Minibinder edits against a Coriobacteriia RNA 2',3'-cyclic phosphodiesterase

The site on this RNA 2',3'-cyclic phosphodiesterase from Coriobacteriia posed a mixed chemical problem. Its strands placed basic side chains beside aromatic ones, while its loops offered prolines, other nonpolar groups and backbone open to hydrogen bonding. A 63-residue minibinder had to match both surfaces with a helix and its flanking loops. All structures and outcomes here were computed, and none was measured in a lab.

Target sequence: MRLFIALEIPPIMQDEISDLVRPLRAFMPGRFTPRENRHVTLAFLGNVPASALPDVEEAIDKSAAGVRDITLLPNRLGKFGRSSDATFWLGLAEDPNLANLAECLREELRTRGISFDDKPFLAHITLARRARIPKGDLPPLPFPGPTRATHIALFKSTLSSEGASYEELYGVDLEPARQSPQAAPEQNYPSPQ

Starting binder and initial lead: MSEEEEREEAEEFRISFESLVSALARYLRAGFEPKPRRYTFFKDENDEEEYERALEAAKELAR

Predicted starting complex, target first:
């Protein structure tokens, strides 16, 4: 099974990314990532035997336990590869809690003997692959605002003639954000499973 | 069985001043205090001055 672990993008940010993608589609050809496939990759595992799934799930549980206040803040645009054949992405600002989550997850995978792509973590959202980026400056593009990550999941990637398909095999909700300062005191709720 | 998503070296784009103002306005509306070192949106190495101009414009836009 070809697996990766990622943060889901909350619906408000998904809508705002779509607002950016609209003028971007008019600017350059490419294979634009479908809305449902946009994500923030934490770890790419490659091929993993089904017998390792419990260990992968445990690594997710341990790294996500008590985690809150992961901020997703788009602050740049970038690419991998050549302008004639590029992966075009939306870059996220360094967030200490996001960086810590990614490192904790990678350490939990290592201690369980699970292989992953160990290139330095670069928080980003792929917008298009096989893009041909015109010379010159980018047009004005409306950036999404910040949001909080709410869910970490293990995805199975399957390729077909219609592109990549992602299936969530396992997921954990992150702790809710803190209450507004004006809110009356409330009981602590345990995180949902 | 190396299924590389081989990430070649990342290269960042300079974004327009208008895009930077828009991004900063959304940052401010969300209650975040932007800092120059957290953004690589400028074309030139002297982006502190342009960042400050964008931030002032963003404060007006976020109002």
């Amino acid at each position: 099974m070809r697996l990766f672990i990622a943060l889901e993008i909350p619906p408000i940010m998904q809508d705002e990314i779509s607002d950016l993608v609209r003028p971007l589609r008019a600017f350059m050809p490419g294979r634009f990532t479908p809305r449902e496939n946009r994500h923030v990759t934490l770890a790419f595992l490659g091929n993993v035997p089904a017998s390792a799934l419990p260990d992968v799930e445990e690594a997710i549980d341990k790294s996500a336990a008590g985690v809150r206040d992961i901020t997703l803040l788009p602050n740049r645009l970038g690419k991998f590869g050549r302008s004639s054949d590029a992966t075009f992405w939306l870059g996220l600002a360094e967030d200490p809690n996001l960086a810590n989550l990614a490192e904790c997850l990678r350490e939990e995978l290592r201690t369980r003997g699970i292989s992953f792509d160990d290139k330095p973590f670069l928080a980003h959202i792929t917008l298009a692959r096989r893009a041909r980026i015109p010379k010159g400056d980018l047009p004005p593009l409306p950036f999404p605002g910040p949001t909080r990550a709410t869910h970490i999941a293990l995805f199975k990637s399957t390729l077909s003639s219609e592109g990549a398909s992602y299936e969530e095999l396992y997921g954990v909700d992150l702790e809710p954000a803190r209450q507004s300062p004006q809110a009356a005191p409330e009981q602590n709720y345990p995180s949902p499973q | 069985m190396s299924e590389e998503e081989e990430r070649e070296e990342a290269e960042e784009f300079r974004i327009s001043f208008e895009s930077l103002v828009s991004a900063l306005a959304r940052y401010l509306r969300a209650g975040f205090e932007p800092k120059p070192r957290r953004y690589t949106f400028f074309k030139d190495e002297n982006d502190e001055e342009e960042y400050e101009r964008a931030l002032e414009a963003a404060k007006e836009l976020a109002r």

1. A30L/F41N changed a helix alanine touching target P146 and a loop phenylalanine lying against target N75 and F143. The predicted effect on binding was a probable impairment. L30 still met P146, but N41 had no lasting partner, and the shifted binder lost some contact with target F143 and E16. Crowding at position 30 may have contributed, though neither edit was isolated.

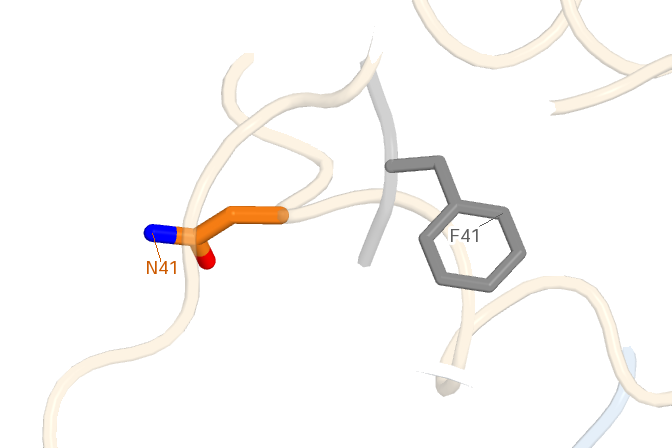
F41N, with the old binder overlaid on the new pose, the old side chain gray and the new one orange; target residues, blue in other close-ups, are too distant to appear. Only one of the repeated predictions is pictured each time, with dashes for its possible hydrogen bonds; only those that persist from model to model count as bonds in the text.

2. E12V replaced a loop glutamate that formed a salt bridge with target R76. It yielded a binder predicted to grip more firmly, which became the current lead. V12 still lay against R76. Binder S22 and Y27 gained hydrogen bonds to the target backbone at F143 and L73, while binder E8 lost one at G81. Valine favors extended backbones and may have seated the loop well enough to outweigh an exposed charge pair.

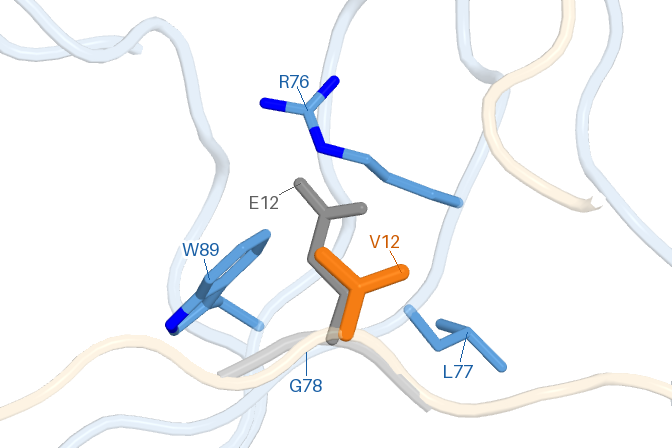
E12V with target R76, L77, G78 and W89.

3. Y39F took the hydroxyl off a loop tyrosine that grazed target N75. This was expected to leave the complex about as stable, and the current lead stayed. F39 settled against N75, as did the backbone of binder R38 through a hydrogen bond, but these added contacts brought no evident benefit.

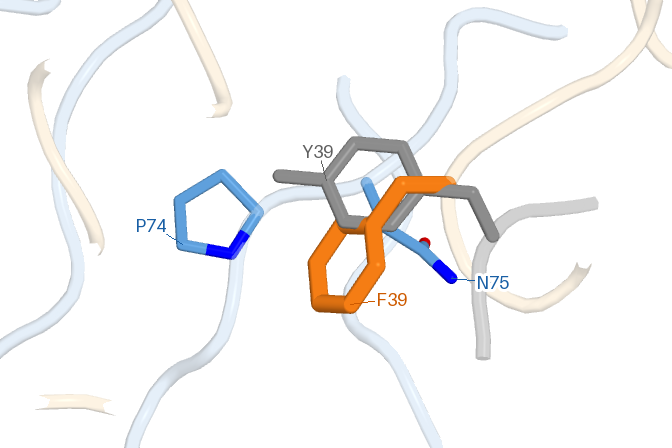
Y39F with target P74 and N75.

4. F32L replaced a loop ring resting on target T71, L73 and P146. The binder was predicted to be about as potent as the current lead, and the edit was dropped. In a shifted pose, L32 retained L73 and P146, while binder Y27 lost its hydrogen bond to L73. An aliphatic side chain apparently sufficed for this nonpolar patch.

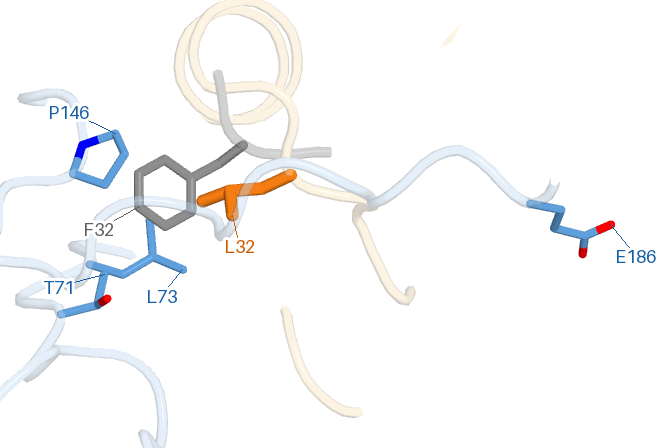
F32L with target T71, L73, P146 and E186.

5. R7H/S16V altered two loop residues. R7 touched target F80 and L122 and hydrogen-bonded to the P120 backbone, while S16 skimmed target P139 and P140. The prediction was a probable wash, and neither edit was kept. H7 held only F80, V16 met target D137 and P140, and the pose moved. Losses and gains may have cancelled.

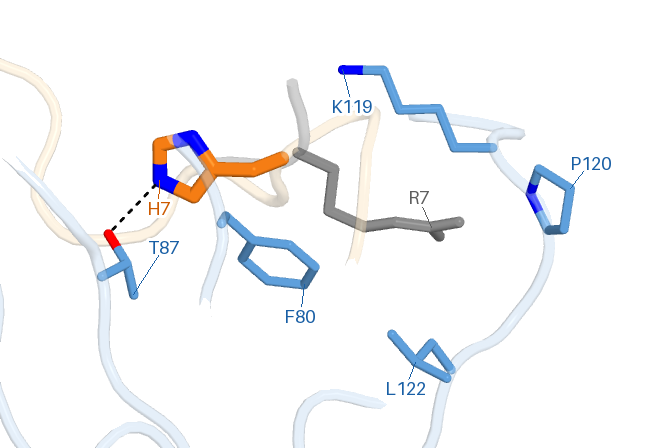
R7H with target F80, T87, K119, P120 and L122.

6. E4P/F32S changed a loop glutamate with no regular partner and the ring covering target T71, L73 and P146. The resulting binder was modelled to grip less firmly than the current lead and was discarded. P4 remained unengaged, and S32 only brushed P146. A small polar residue probably covered this patch poorly, although proline's backbone restriction could also have mattered.

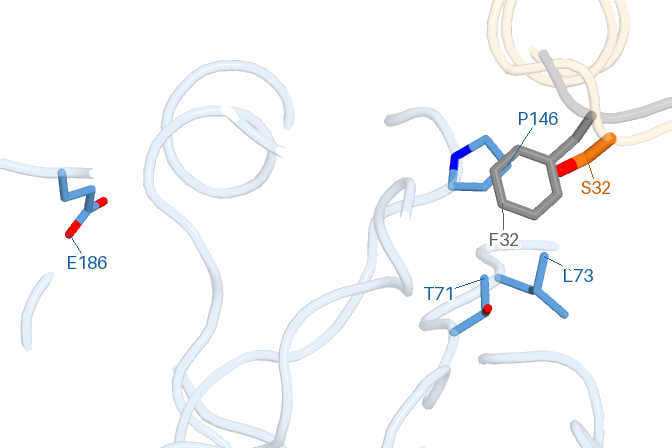
F32S with target T71, L73, P146 and E186.

7. E3K/F41M reversed a loop charge paired with target R129 and replaced the ring against target N75 and F143. The pair was expected to weaken the complex and was set aside. K3 lost contact, M41 kept only N75, and the pose shifted, breaking the hydrogen bonds from binder S22 and Y27. Repulsion between lysine and R129 was a plausible but unisolated cause.

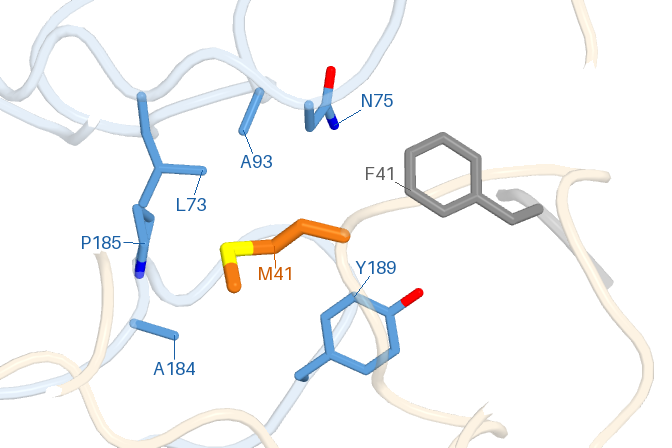
F41M, with the old binder overlaid on the new pose, near target L73, N75, A93 and Y189.

8. K35P replaced a loop lysine that had no persistent target contact. Predicted potency matched that of the current lead, which stayed. The pose moved, P35 reached target Y189, and binder F32 met target P181 and Q182. These residues lay in the target's possibly mobile tail, where contacts may have been worth little.

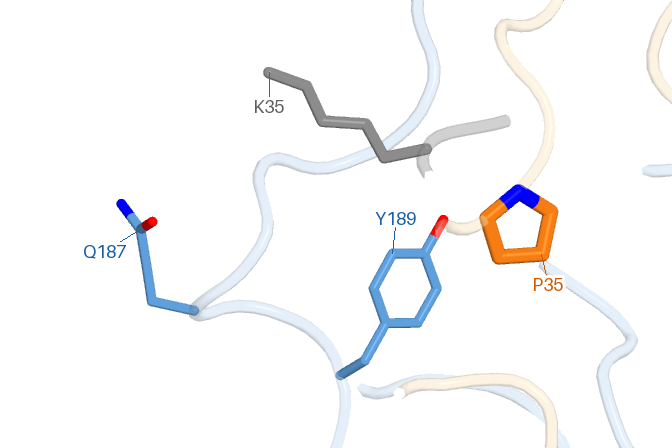
K35P with target Q187 and Y189.

9. F41V shrank the loop residue lying against target N75 and F143. The computed effect was a probable wash, so the edit was not retained. V41 made no sustained contact, suggesting that the ring's contacts had been dispensable.

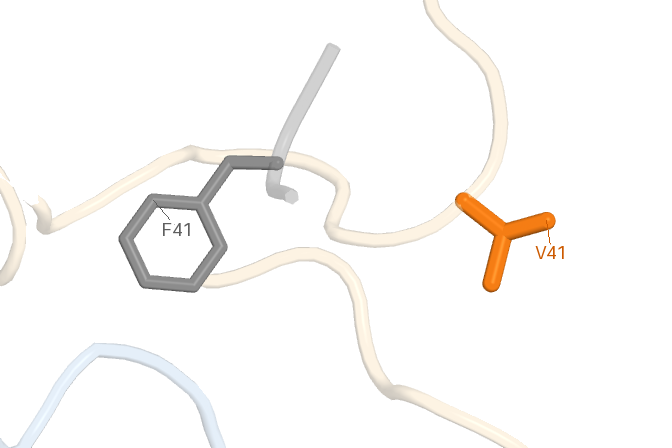
F41V, with the old binder overlaid on the new pose and no target residue near enough to draw.

10. F32I/F41E replaced the loop rings on target T71, L73 and P146 and on target N75 and F143, respectively. It gave a binder predicted to hold the target more firmly, and both edits joined E12V in the current lead. I32 touched P146, E41 had no stable partner, and binder I15 gained contact with target L77. The binder may have settled better against that strand, but the contacts did not show which edit helped.

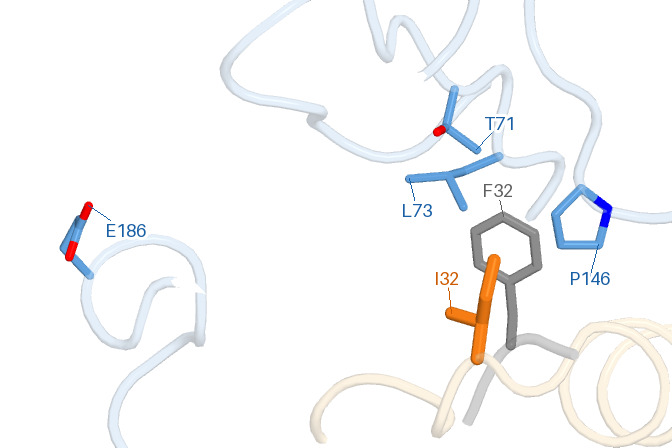
F32I with target T71, L73, P146 and E186.

11. A30I enlarged the helix alanine facing target P146. This was expected to weaken the complex greatly, and alanine stayed. I30 still touched P146, but the pose shifted, separating binder I15 from target L77 and binder R26 from target P144. Together with the variant containing A30L, this suggested too little room for a bulky side chain.

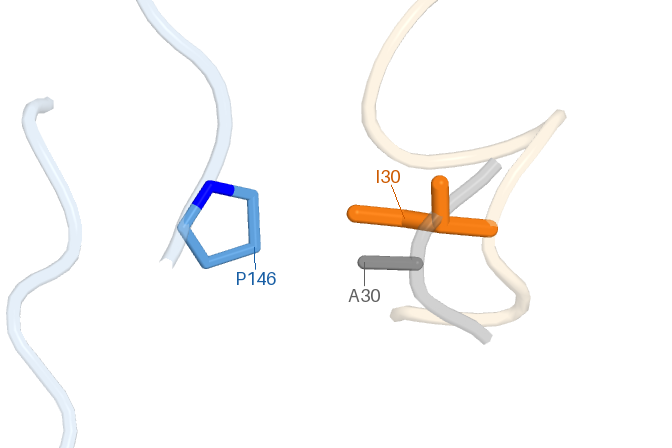
A30I with target P146.

12. E4D shortened a loop glutamate that, in the current lead, leaned on target F44. The binder was predicted to be about equally potent, and the edit was left out. D4 lost that contact and the pose moved, so the contact probably contributed little.

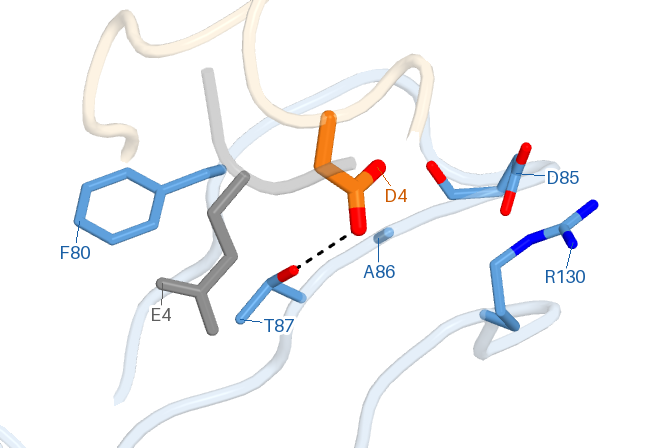
E4D, with the old binder overlaid on the new pose, near target F80, D85, A86, T87 and R130.

13. E4W/R26E changed the same glutamate and a helix arginine. R26 formed a salt bridge with target E16, touched P144 and G145, and hydrogen-bonded to the F143 backbone. The prediction was a probable impairment, and the current lead stood. W4 met target F4 and F44, while E26 lost both polar interactions and brought a negative charge near E16. That reversal was the likelier cause, though it was not tested alone.

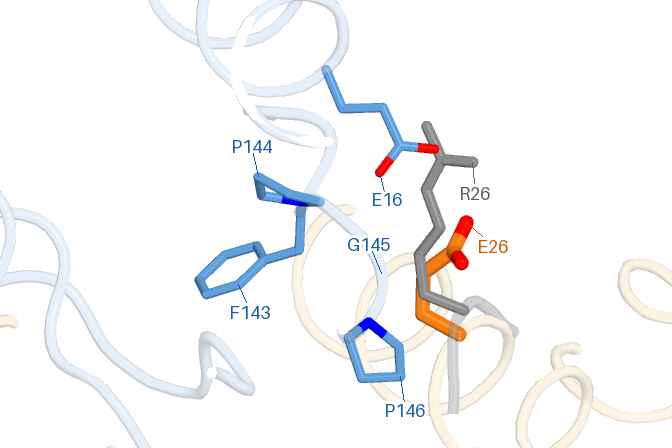
R26E with target E16, F143, P144, G145 and P146.

14. E5F/A10L altered a loop glutamate whose backbone hydrogen-bonded to target K119 and a loop alanine against target F80 and W89. The binder was modelled to grip about as firmly as the current lead and was not adopted. F5 preserved the backbone bond, L10 kept only F80, and binder E9 gained contacts with target K79, G81 and R82. The added nonpolar bulk apparently found little extra surface to bury.

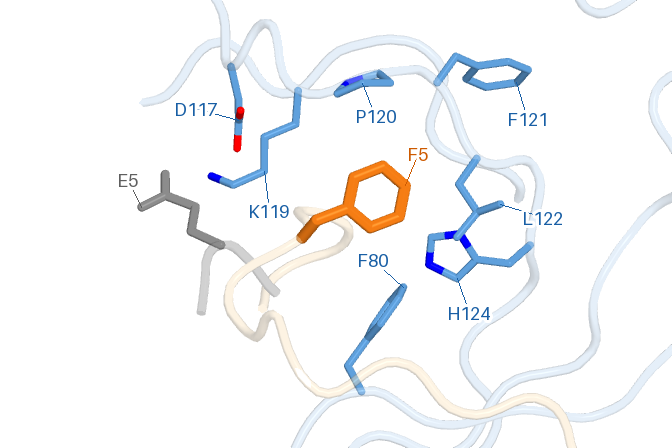
E5F with target F80, K119, P120, F121 and L122.

15. A10W put a large ring in place of the methyl group against target F80 and W89. The strength of the complex was expected to stay about the same, so alanine remained. W10 kept both partners and added target L122, while binder Y27 lost target P146. The position seemed open enough to accept bulk without rewarding it.

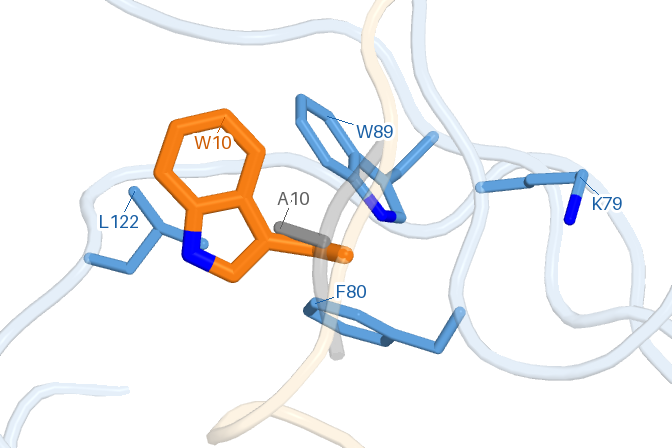
A10W with target K79, F80, W89 and L122.

16. F13Y/Y27W changed a loop ring nestled among target L77, G78, K79, F88, I133 and L138, and a helix tyrosine that touched target L73 and P146 and hydrogen-bonded to the L73 and P74 backbone. Predicted potency fell below that of the current lead, and both edits were dropped. Y13 kept its backbone bond to L77 but no longer rested against it, while W27 touched target L73 and N75 without either hydrogen bond. Burying a hydroxyl at 13 or removing one at 27 could each have been costly.

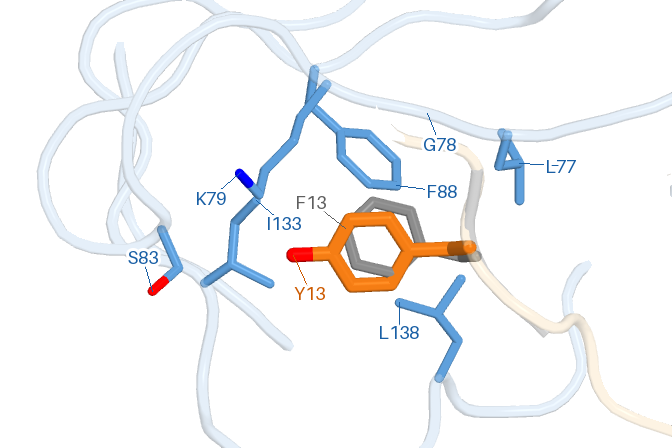
F13Y with target L77, G78, K79, F88, I133 and L138.

17. R38N/Y39F replaced an unengaged loop arginine and the neighboring tyrosine, which by then touched target A93. The prediction was a probable improvement, and both edits entered the current lead. N38 touched A93 and hydrogen-bonded through its backbone to target N75 and R76. F39 lay against N75, and the backbone of binder R37 also bonded to R76. Since Y39F alone had been neutral in an earlier lead, asparagine or the combination may have aligned the loop with this strand.

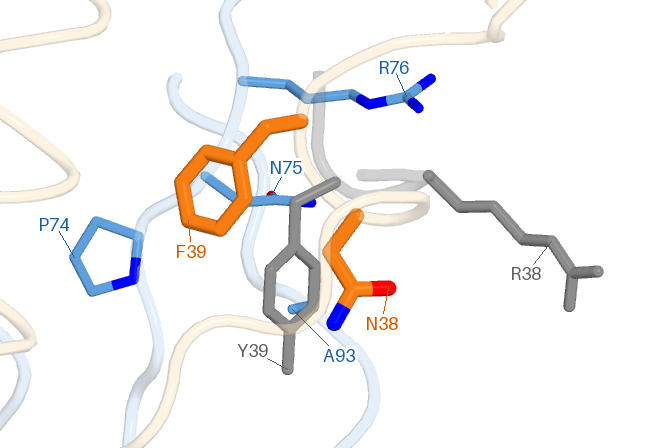
R38N/Y39F with target P74, N75, R76 and A93.

18. R37K exchanged the loop arginine whose backbone bonded to target R76. It yielded a binder predicted to grip just as firmly, leaving the current lead in place. K37 kept the bond, and binder E3 gained one to target Y166. A main-chain contact presumably depended little on which basic side chain was present.

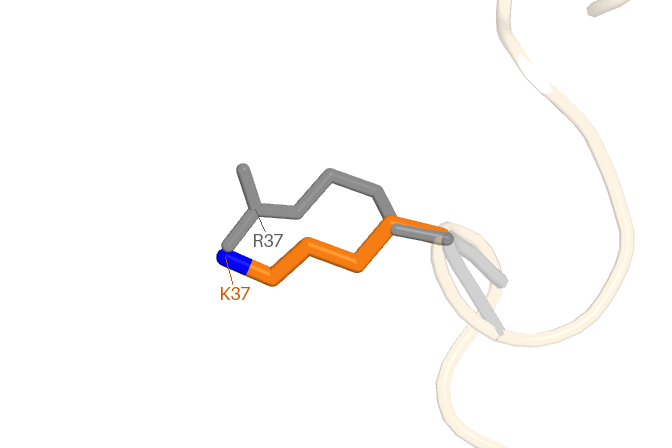
R37K, with no target residue near enough to draw.

The best design was variant 17, which carried E12V/F32I/R38N/Y39F/F41E. It was predicted to bind far better than the start, with a confidently modelled interface.

Final binder: MSEEEEREEAEVFRISFESLVSALARYLRAGIEPKPRNFTEFKDENDEEEYERALEAAKELAR

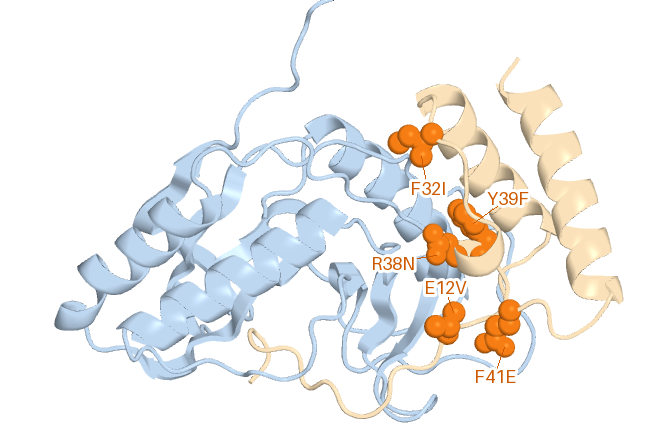
The whole final complex, with the target pale blue, the binder pale orange and side chains that differ from the start as orange spheres.

Overall, the predictions favored a binder that combined main-chain hydrogen bonds along target N75 to K79 with nonpolar cover nearby. Binder E11 and F13 paired with the target backbone, with E11 also forming a salt bridge to target K79 and F13 occupying the hydrophobic cluster around target F88. Valine was preferred to glutamate at 12, and I15 spanned target L77 and F143. The N38/F39 pair added a further hold on the same strand.

On the binder helix, the favored design used S19 and S22 to bond to the target's loop backbone, arginine at 26 opposite target E16, tyrosine at 27 to reach the backbone of target L73 and P74, and a small alanine at 30 against target P146. Binder position 32 suited a sizeable nonpolar residue, whereas 41 needed no ring, and extra contacts from 10 or 35 brought no predicted gain. The clearest thing to avoid was bulk at 30. Paired edits also argued, less certainly, against an acid at 26, serine at 32, lysine at 3 and F13Y/Y27W.